# Nanobody substitutions at the surface of a LytTR family regulator

An arginine in one of the target's loops formed a salt bridge with the starting binder, beside strands bearing aromatic, aliphatic and polar side chains. The target was a LytTR family transcriptional regulator from Myxococcota, possibly a single domain of it, and the binder was a 113-residue nanobody.

Target: MVQGDAQIHPAIDRIAIRDGARTVLVLLSDIDWIEAADYYVQLHVGARSYLHREPLRDLEARLDPQRFVRIHRSAIVALDRVVELRPSAHGDHCVRLRDGTELRLSRARRDRLRGLLATQASGGATS

Starting binder: QVQLQESGGGLVQPGGSLRLSCAASGTIIRLDAMGWYRQAPGKERELVASIFRGGKIIYAESVEGRFTISRDNVKNTLYLQMNSLKPEDTAMYYCRDFFYDSWGQGTQVTVSS

Structure prediction before any mutation:
Amino acid sequence: MVQGDAQIHPAIDRIAIRDGARTVLVLLSDIDWIEAADYYVQLHVGARSYLHREPLRDLEARLDPQRFVRIHRSAIVALDRVVELRPSAHGDHCVRLRDGTELRLSRARRDRLRGLLATQASGGATS
Amino acid sequence: QVQLQESGGGLVQPGGSLRLSCAASGTIIRLDAMGWYRQAPGKERELVASIFRGGKIIYAESVEGRFTISRDNVKNTLYLQMNSLKPEDTAMYYCRDFFYDSWGQGTQVTVSS
Repeated sequence: MVQGDAQIHPAIDRIAIRDGARTVLVLLSDIDWIEAADYYVQLHVGARSYLHREPLRDLEARLDPQRFVRIHRSAIVALDRVVELRPSAHGDHCVRLRDGTELRLSRARRDRLRGLLATQASGGATS
Repeated sequence: QVQLQESGGGLVQPGGSLRLSCAASGTIIRLDAMGWYRQAPGKERELVASIFRGGKIIYAESVEGRFTISRDNVKNTLYLQMNSLKPEDTAMYYCRDFFYDSWGQGTQVTVSS
């Protein structure tokens, strides 16, 4: 029997976005990737996007690092949207998402992304 | 991977108008998150206007109602229409692509009193 509960802070599952006079709730599961844009982030959700005032670093700290990973100083991707990781010219790598989006992968972040993708693929494989 | 080149600056009288252009070139060109910044002598660089995917636009309070940002995705060009210009608008104006963190070299706008 596990005694005590060290996790009493549920991870966020949505982001509230001010959109004019209304508030739009964006589910994290719907987000393909997140782009830094000065004091804002742009949340990419299929053909739509939402502008959210929060620095990328602060938003990153609130996300589940097993589901969302920083691949570039300006980009966080949802791991389950990644369909290809390939080398590019000049020794860098690129990440391709399900919707065809291609994003630069910084060298410092390559090994972590590869490890997370391997874990994601293995997590369901035995069933 | 994106090169940006501004043009359209110059000397203008107070109350006049200018239209700045920012031509984007390179391998992968997206006008999904871009902005105009300016830097006056002795001051910090400041955001003037930005445009995002889906056409959402943000203006600095000091230019709202006088400046209009727009883009042409066919020509890969970002624009800043500046009307009712004031001496305090005098600055070097820069185009920025937020994703690549790329800047143009700037175009000078001088509004003489």

All structures and binding changes were computed from modelled interfaces rather than measured. Numbering is sequential along each chain, without an antibody scheme. Each step made substitutions in the binder and was compared with the parent sequence, the best design up to that point.

## The CDR loops across the strands

Step 1 combined Ala33Trp in CDR1 with Phe52Ser in CDR2. The alanine had grazed target Glu35 and Ala37, while the phenylalanine rested on target Ala37, Gln42 and Leu51. Predicted affinity decreased sharply. No reliable pose emerged; added bulk at 33 or the missing ring at 52 could have been responsible.

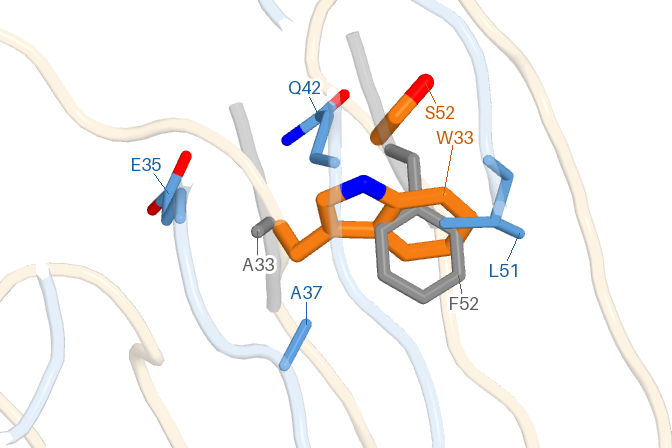
Phe52Ser and Ala33Trp overlaid on the parent pose near target Glu35, Ala37, Gln42 and Leu51, with old side chains gray, new ones orange and target residues blue. In every panel, a dashed line is a polar contact in that particular model; a bond that most other predictions lack is treated as absent in the text.

Step 2 made Arg30His, Asp32Arg and Phe52Leu. In CDR1, Arg30 had brushed target Thr101 and Glu102, and Asp32 had no steady partner. The variant looked like a much worse binder in the model. Its placement was uncertain, but leucine may have covered the strands less well than a flat ring.

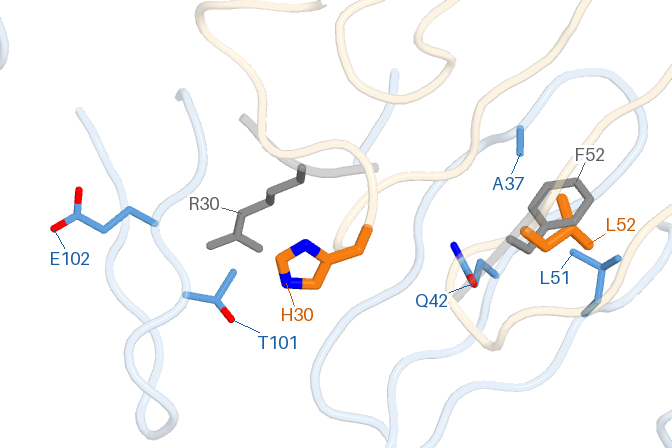
Phe52Leu and Arg30His overlaid on the parent pose, with target Ala37, Gln42, Leu51, Thr101 and Glu102.

Step 3 applied Arg30Pro and Asp32Asn to the same peripheral positions. Predicted binding was reduced, with no dependable pose. The sparse original contacts did not explain this, though proline might have distorted the loop.

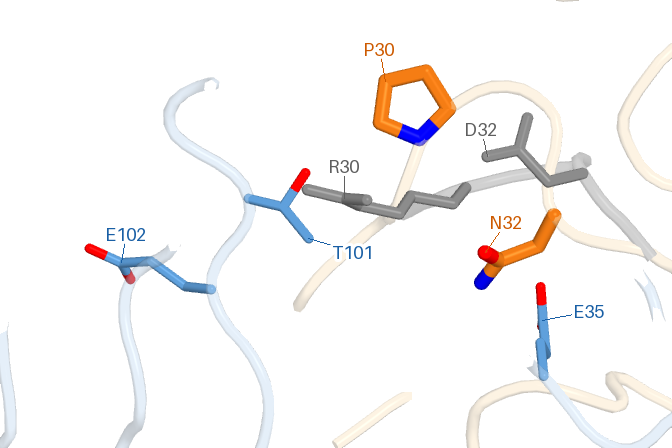
Arg30Pro and Asp32Asn overlaid on the parent pose, with target Glu35, Thr101 and Glu102.

Step 4 changed CDR3 through Phe98Arg, Phe99His and Asp101Gln. Phe98 had lain against target Ala37 and Asp38, Phe99 against target Trp33, Glu35, Ala75 and Leu103, and Asp101 had formed the salt bridge to target Arg73. Afterward, computed affinity was far lower. The complex was poorly defined, plausibly because hydrophobic packing and charge pairing were removed together.

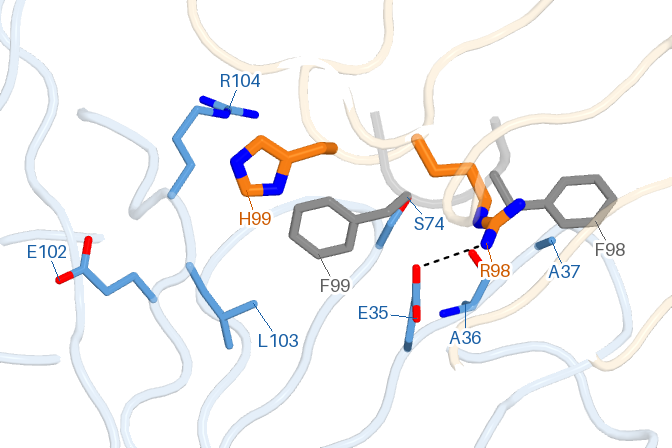
Phe99His and Phe98Arg, with target Glu35, Ala37, Leu103 and Arg104.

Step 5 introduced Arg30Asn, Phe52Gln and Arg53His, the last replacing a CDR2 residue in light contact with target Gln42 and His44. The predicted verdict was strongly destabilizing for binding. No pose was trustworthy, and a polar amide probably made a poor replacement for the ring over target Ala37 and Leu51.

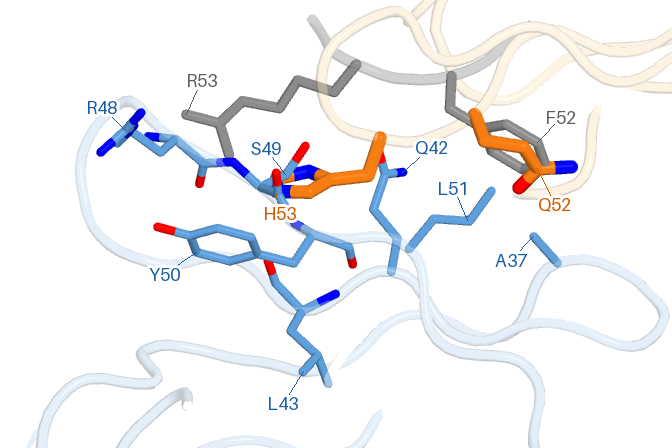
Arg53His and Phe52Gln overlaid on the parent pose, with target Ala37, Gln42, Ser49 and Leu51.

Step 6 joined Arg30Lys with Ala33Leu and Phe98Val, both at positions facing target Ala37. Modelled affinity decreased relative to the parent sequence. The pose was unresolved; leucine may have crowded the strand, or valine may have fallen short of it.

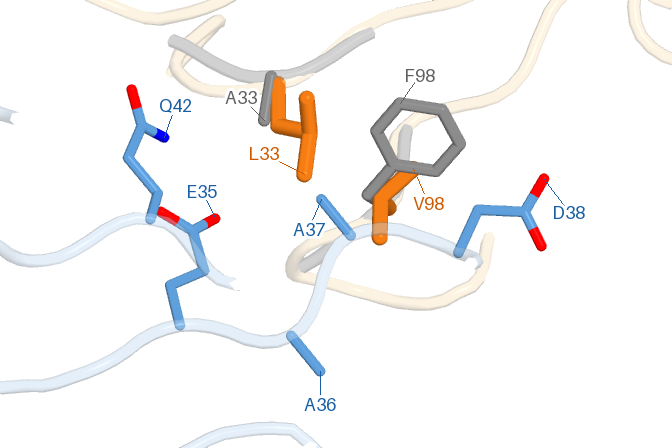
Phe98Val and Ala33Leu overlaid on the parent pose, with target Glu35, Ala37 and Asp38.

Step 7 paired Ala33Val, near target Glu35, with Lys56Asn in CDR2, where lysine had leaned on target Leu51. The variant looked neither better nor worse in the prediction, and the parent sequence was kept. Val33 packed against target Glu35, while Asn56 lay against target Gln42 and hydrogen-bonded to it and to target Ser49. These gains may only have offset the lost contact with Leu51.

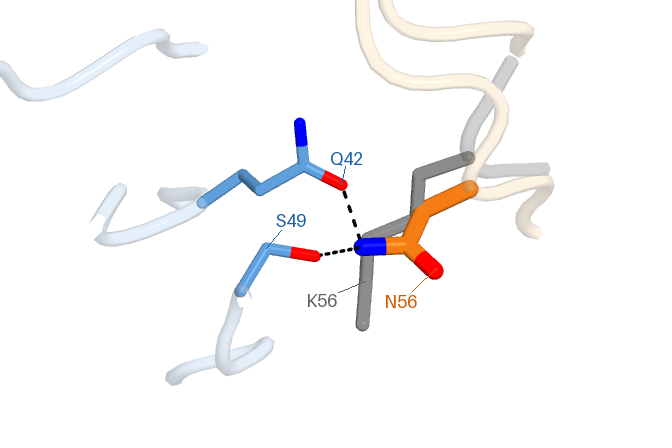
Lys56Asn, with the old binder overlaid on the new pose, beside target Gln42 and Ser49.

Step 8 made Asp32Asn and Arg53Ile, replacing a residue without steady contacts and one that skimmed target Gln42 and His44. Binding was predicted to weaken, and the binder could not be placed reliably. Those faint contacts offered little explanation, although both substitutions removed a charge.

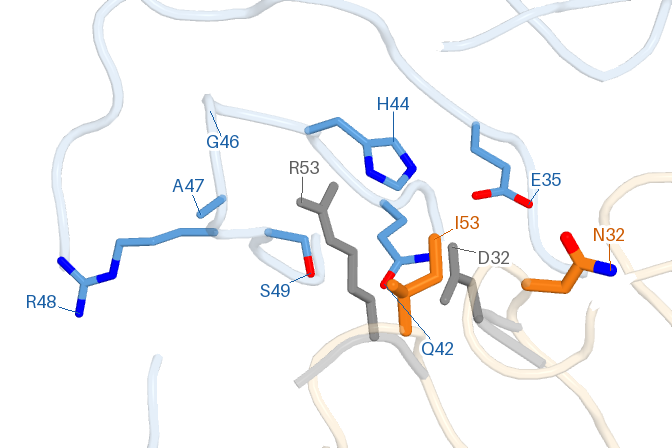
Arg53Ile and Asp32Asn overlaid on the parent pose, with target Glu35, Gln42 and His44.

## The patches around target Leu51 and Leu103

Step 9 combined Phe52Asn and Phe99Arg, replacing the rings on target Leu51 and Leu103, respectively. Expected affinity was much lower. No convincing complex formed, consistent with both patches preferring nonpolar partners.

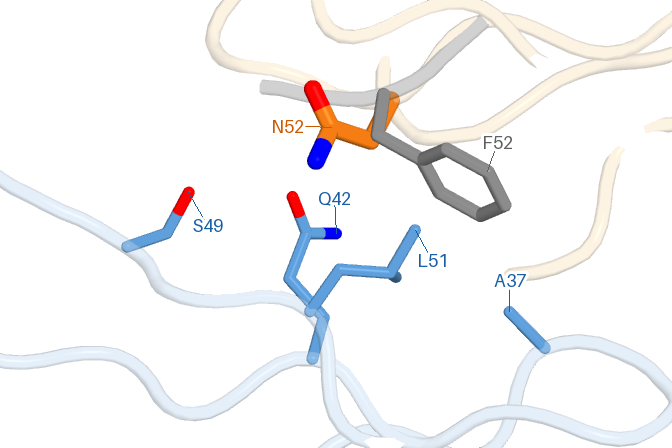
Phe52Asn overlaid on the parent pose, with target Ala37, Gln42, Ser49 and Leu51.

Step 10 brought together Phe52Ile and Arg53His, both near target Gln42, and Arg96Tyr in CDR3, where arginine had just reached target Asp38. The computed effect on binding was strongly destabilizing. Although the pose was uncertain, the result suggested that hydrophobicity alone might not suffice at 52.

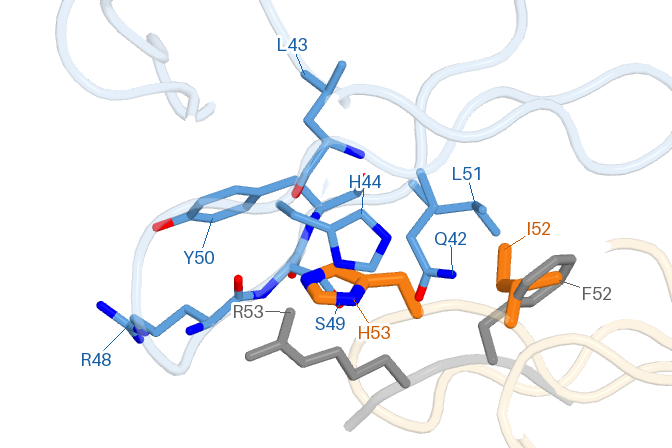
Arg53His and Phe52Ile overlaid on the parent pose, with target Gln42, His44 and Leu51.

Step 11 made Ile58Val and Phe99Leu. The CDR2 isoleucine had packed against target Tyr40 and Leu51, and the phenylalanine against the patch including target Trp33 and Leu103. Predicted affinity increased, and this variant became the parent sequence. Val58 kept the same partners, while Leu99 lay against target His72 and Arg104. Elsewhere, binder Thr27 met target His90, binder Arg53 hydrogen-bonded to the backbone of target Glu102, and binder Lys56 reached target Ser49. Such scattered gains suggested a slight reseating, attributable to neither substitution alone.

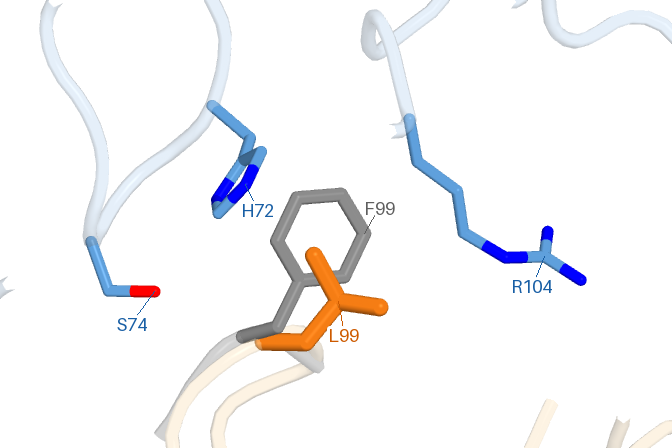
Phe99Leu, with the old binder overlaid on the new pose, beside target His72, Ser74 and Arg104.

## Around target Gln42 and the basic flank

Step 12 applied Gly54Leu, Val58Leu and Arg96Trp. Gly54 in CDR2 had grazed target Glu35 and Gln42, Val58 had covered target Tyr40 and Leu51, and Arg96 had sat near the like charge of target Arg73. The modelled variant looked like a far poorer binder. It had no settled pose, so crowding by the larger side chains may have outweighed any relief of repulsion.

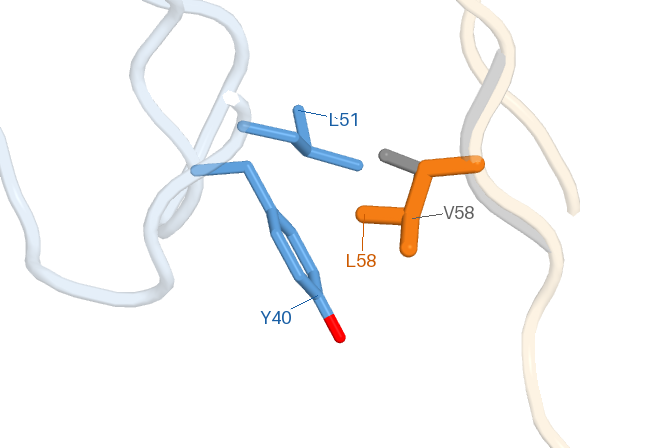
Val58Leu overlaid on the parent pose, with target Tyr40 and Leu51.

Step 13 paired Phe52Leu with Asp101Gly. The ring by then spanned target Glu35, Ala36, Ala37, Tyr40, Val41, Gln42 and Leu51, and the aspartate still paired with target Arg73. With both applied, predicted binding was greatly reduced. The pose became unreliable, probably through loss of broad packing, the salt bridge or both.

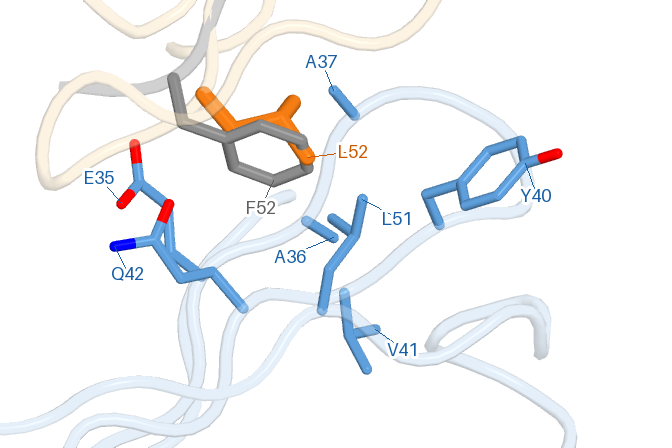
Phe52Leu overlaid on the parent pose, with target Glu35, Ala37, Tyr40, Gln42 and Leu51.

Step 14 introduced Asp32Gln, Arg53Asn and Gly54Asn. Asp32 had lightly touched target His72, and Gly54 target Glu35 and Gln42. Arg53 had hydrogen-bonded through its backbone to target Glu35 and also to the backbone of target Glu102. Computed affinity was far lower, without a credible pose. Asparagine may have been too short at 53 or too large at 54.

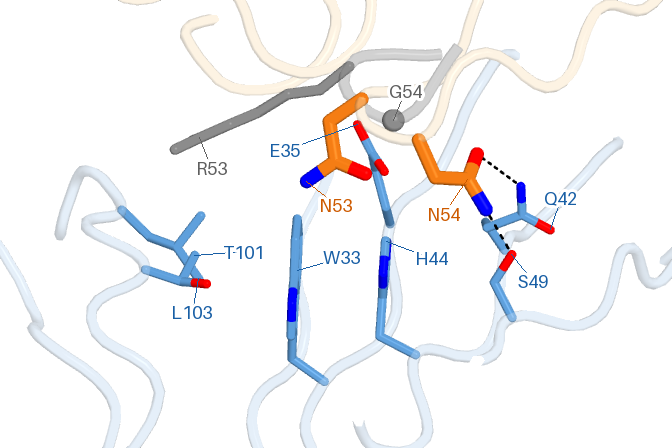
Arg53Asn and Gly54Asn, with target Trp33, Glu35, Gln42 and His44.

Step 15 combined Gly54Ser, beside target Glu35 and Gln42, with Lys56Leu, where lysine had rested on target Gln42, Ser49 and Leu51. The pair was predicted to stabilize binding strongly and was carried into the parent sequence. Ser54 hydrogen-bonded to target Gln42, Leu56 packed against target Gln42 and Leu51, and binder framework Leu47 gained contact with target Tyr39 and Tyr40. Serine probably fitted where larger residues had not, while leucine offered nonpolar packing without a charge. Their contributions were not separated.

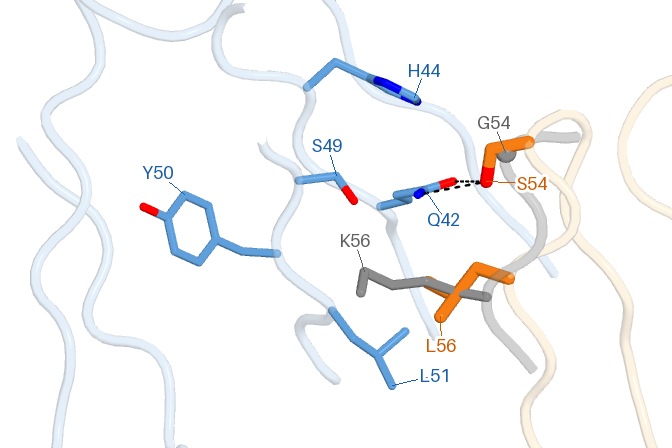
Lys56Leu and Gly54Ser, with target Gln42, Ser49 and Leu51.

Step 16 made Leu31Asp in CDR1, Ile57Thr in CDR2 and Leu99Phe. The first two positions had lacked steady contacts, while Leu99 had packed against target His72 and Arg104. Predicted affinity increased, and all three were retained. The restored Phe99 kept those partners and hydrogen-bonded through its backbone to target Arg73. Asp31 only brushed target Arg104, Thr57 remained unengaged, and binder Asp32 gained a salt bridge to Arg104. A more acidic CDR1 may have suited this basic flank enough to outweigh the losses: binder Thr27 packing on target His90, binder Tyr100 packing on Arg104, and the backbone hydrogen bond from binder Ala33 to target Glu35.

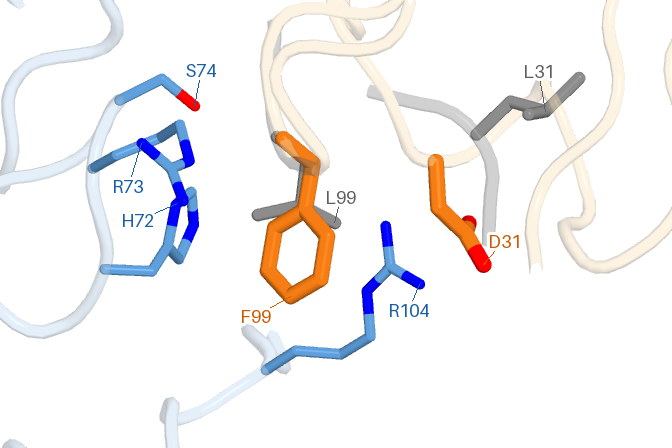
Leu99Phe and Leu31Asp, with target His72, Arg73, Ser74 and Arg104.

## The whole interface

The step 16 design was the best overall, with a confidently modelled interface and far better predicted binding than the start. It carried Leu31Asp, Gly54Ser, Lys56Leu, Ile57Thr and Ile58Val.

Final binder: QVQLQESGGGLVQPGGSLRLSCAASGTIIRDDAMGWYRQAPGKERELVASIFRSGLTVYAESVEGRFTISRDNVKNTLYLQMNSLKPEDTAMYYCRDFFYDSWGQGTQVTVSS

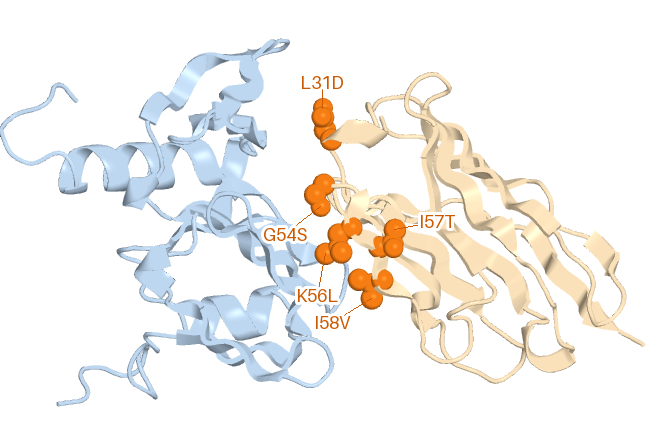
The final complex, with the target pale blue, the binder pale orange and side chains differing from the start as orange spheres.

The predictions favored phenylalanine at binder position 52, across the strands bearing target Ala37, Gln42 and Leu51. Every variant replacing it fared far worse, though always alongside other substitutions. Around it, they favored a small hydrogen-bonding residue at binder 54 for target Gln42, aliphatic Leu56 and Val58 over target Leu51, and Arg53 reaching the backbone of target Glu102. Binder Tyr37, Leu47 and Phe98 covered the region around target Asp38.

On the basic flank, the models favored a hydrophobic residue at binder 99 against target His72 and Arg104, with binder Asp32 and Tyr100 engaging Arg104 and binder Asp101 resting on target Arg73. As far as combined substitutions could show, the changes to avoid were bulk at binder 33 or 54, polar replacements for the phenylalanines, and loss of Asp32, Arg53 or Asp101.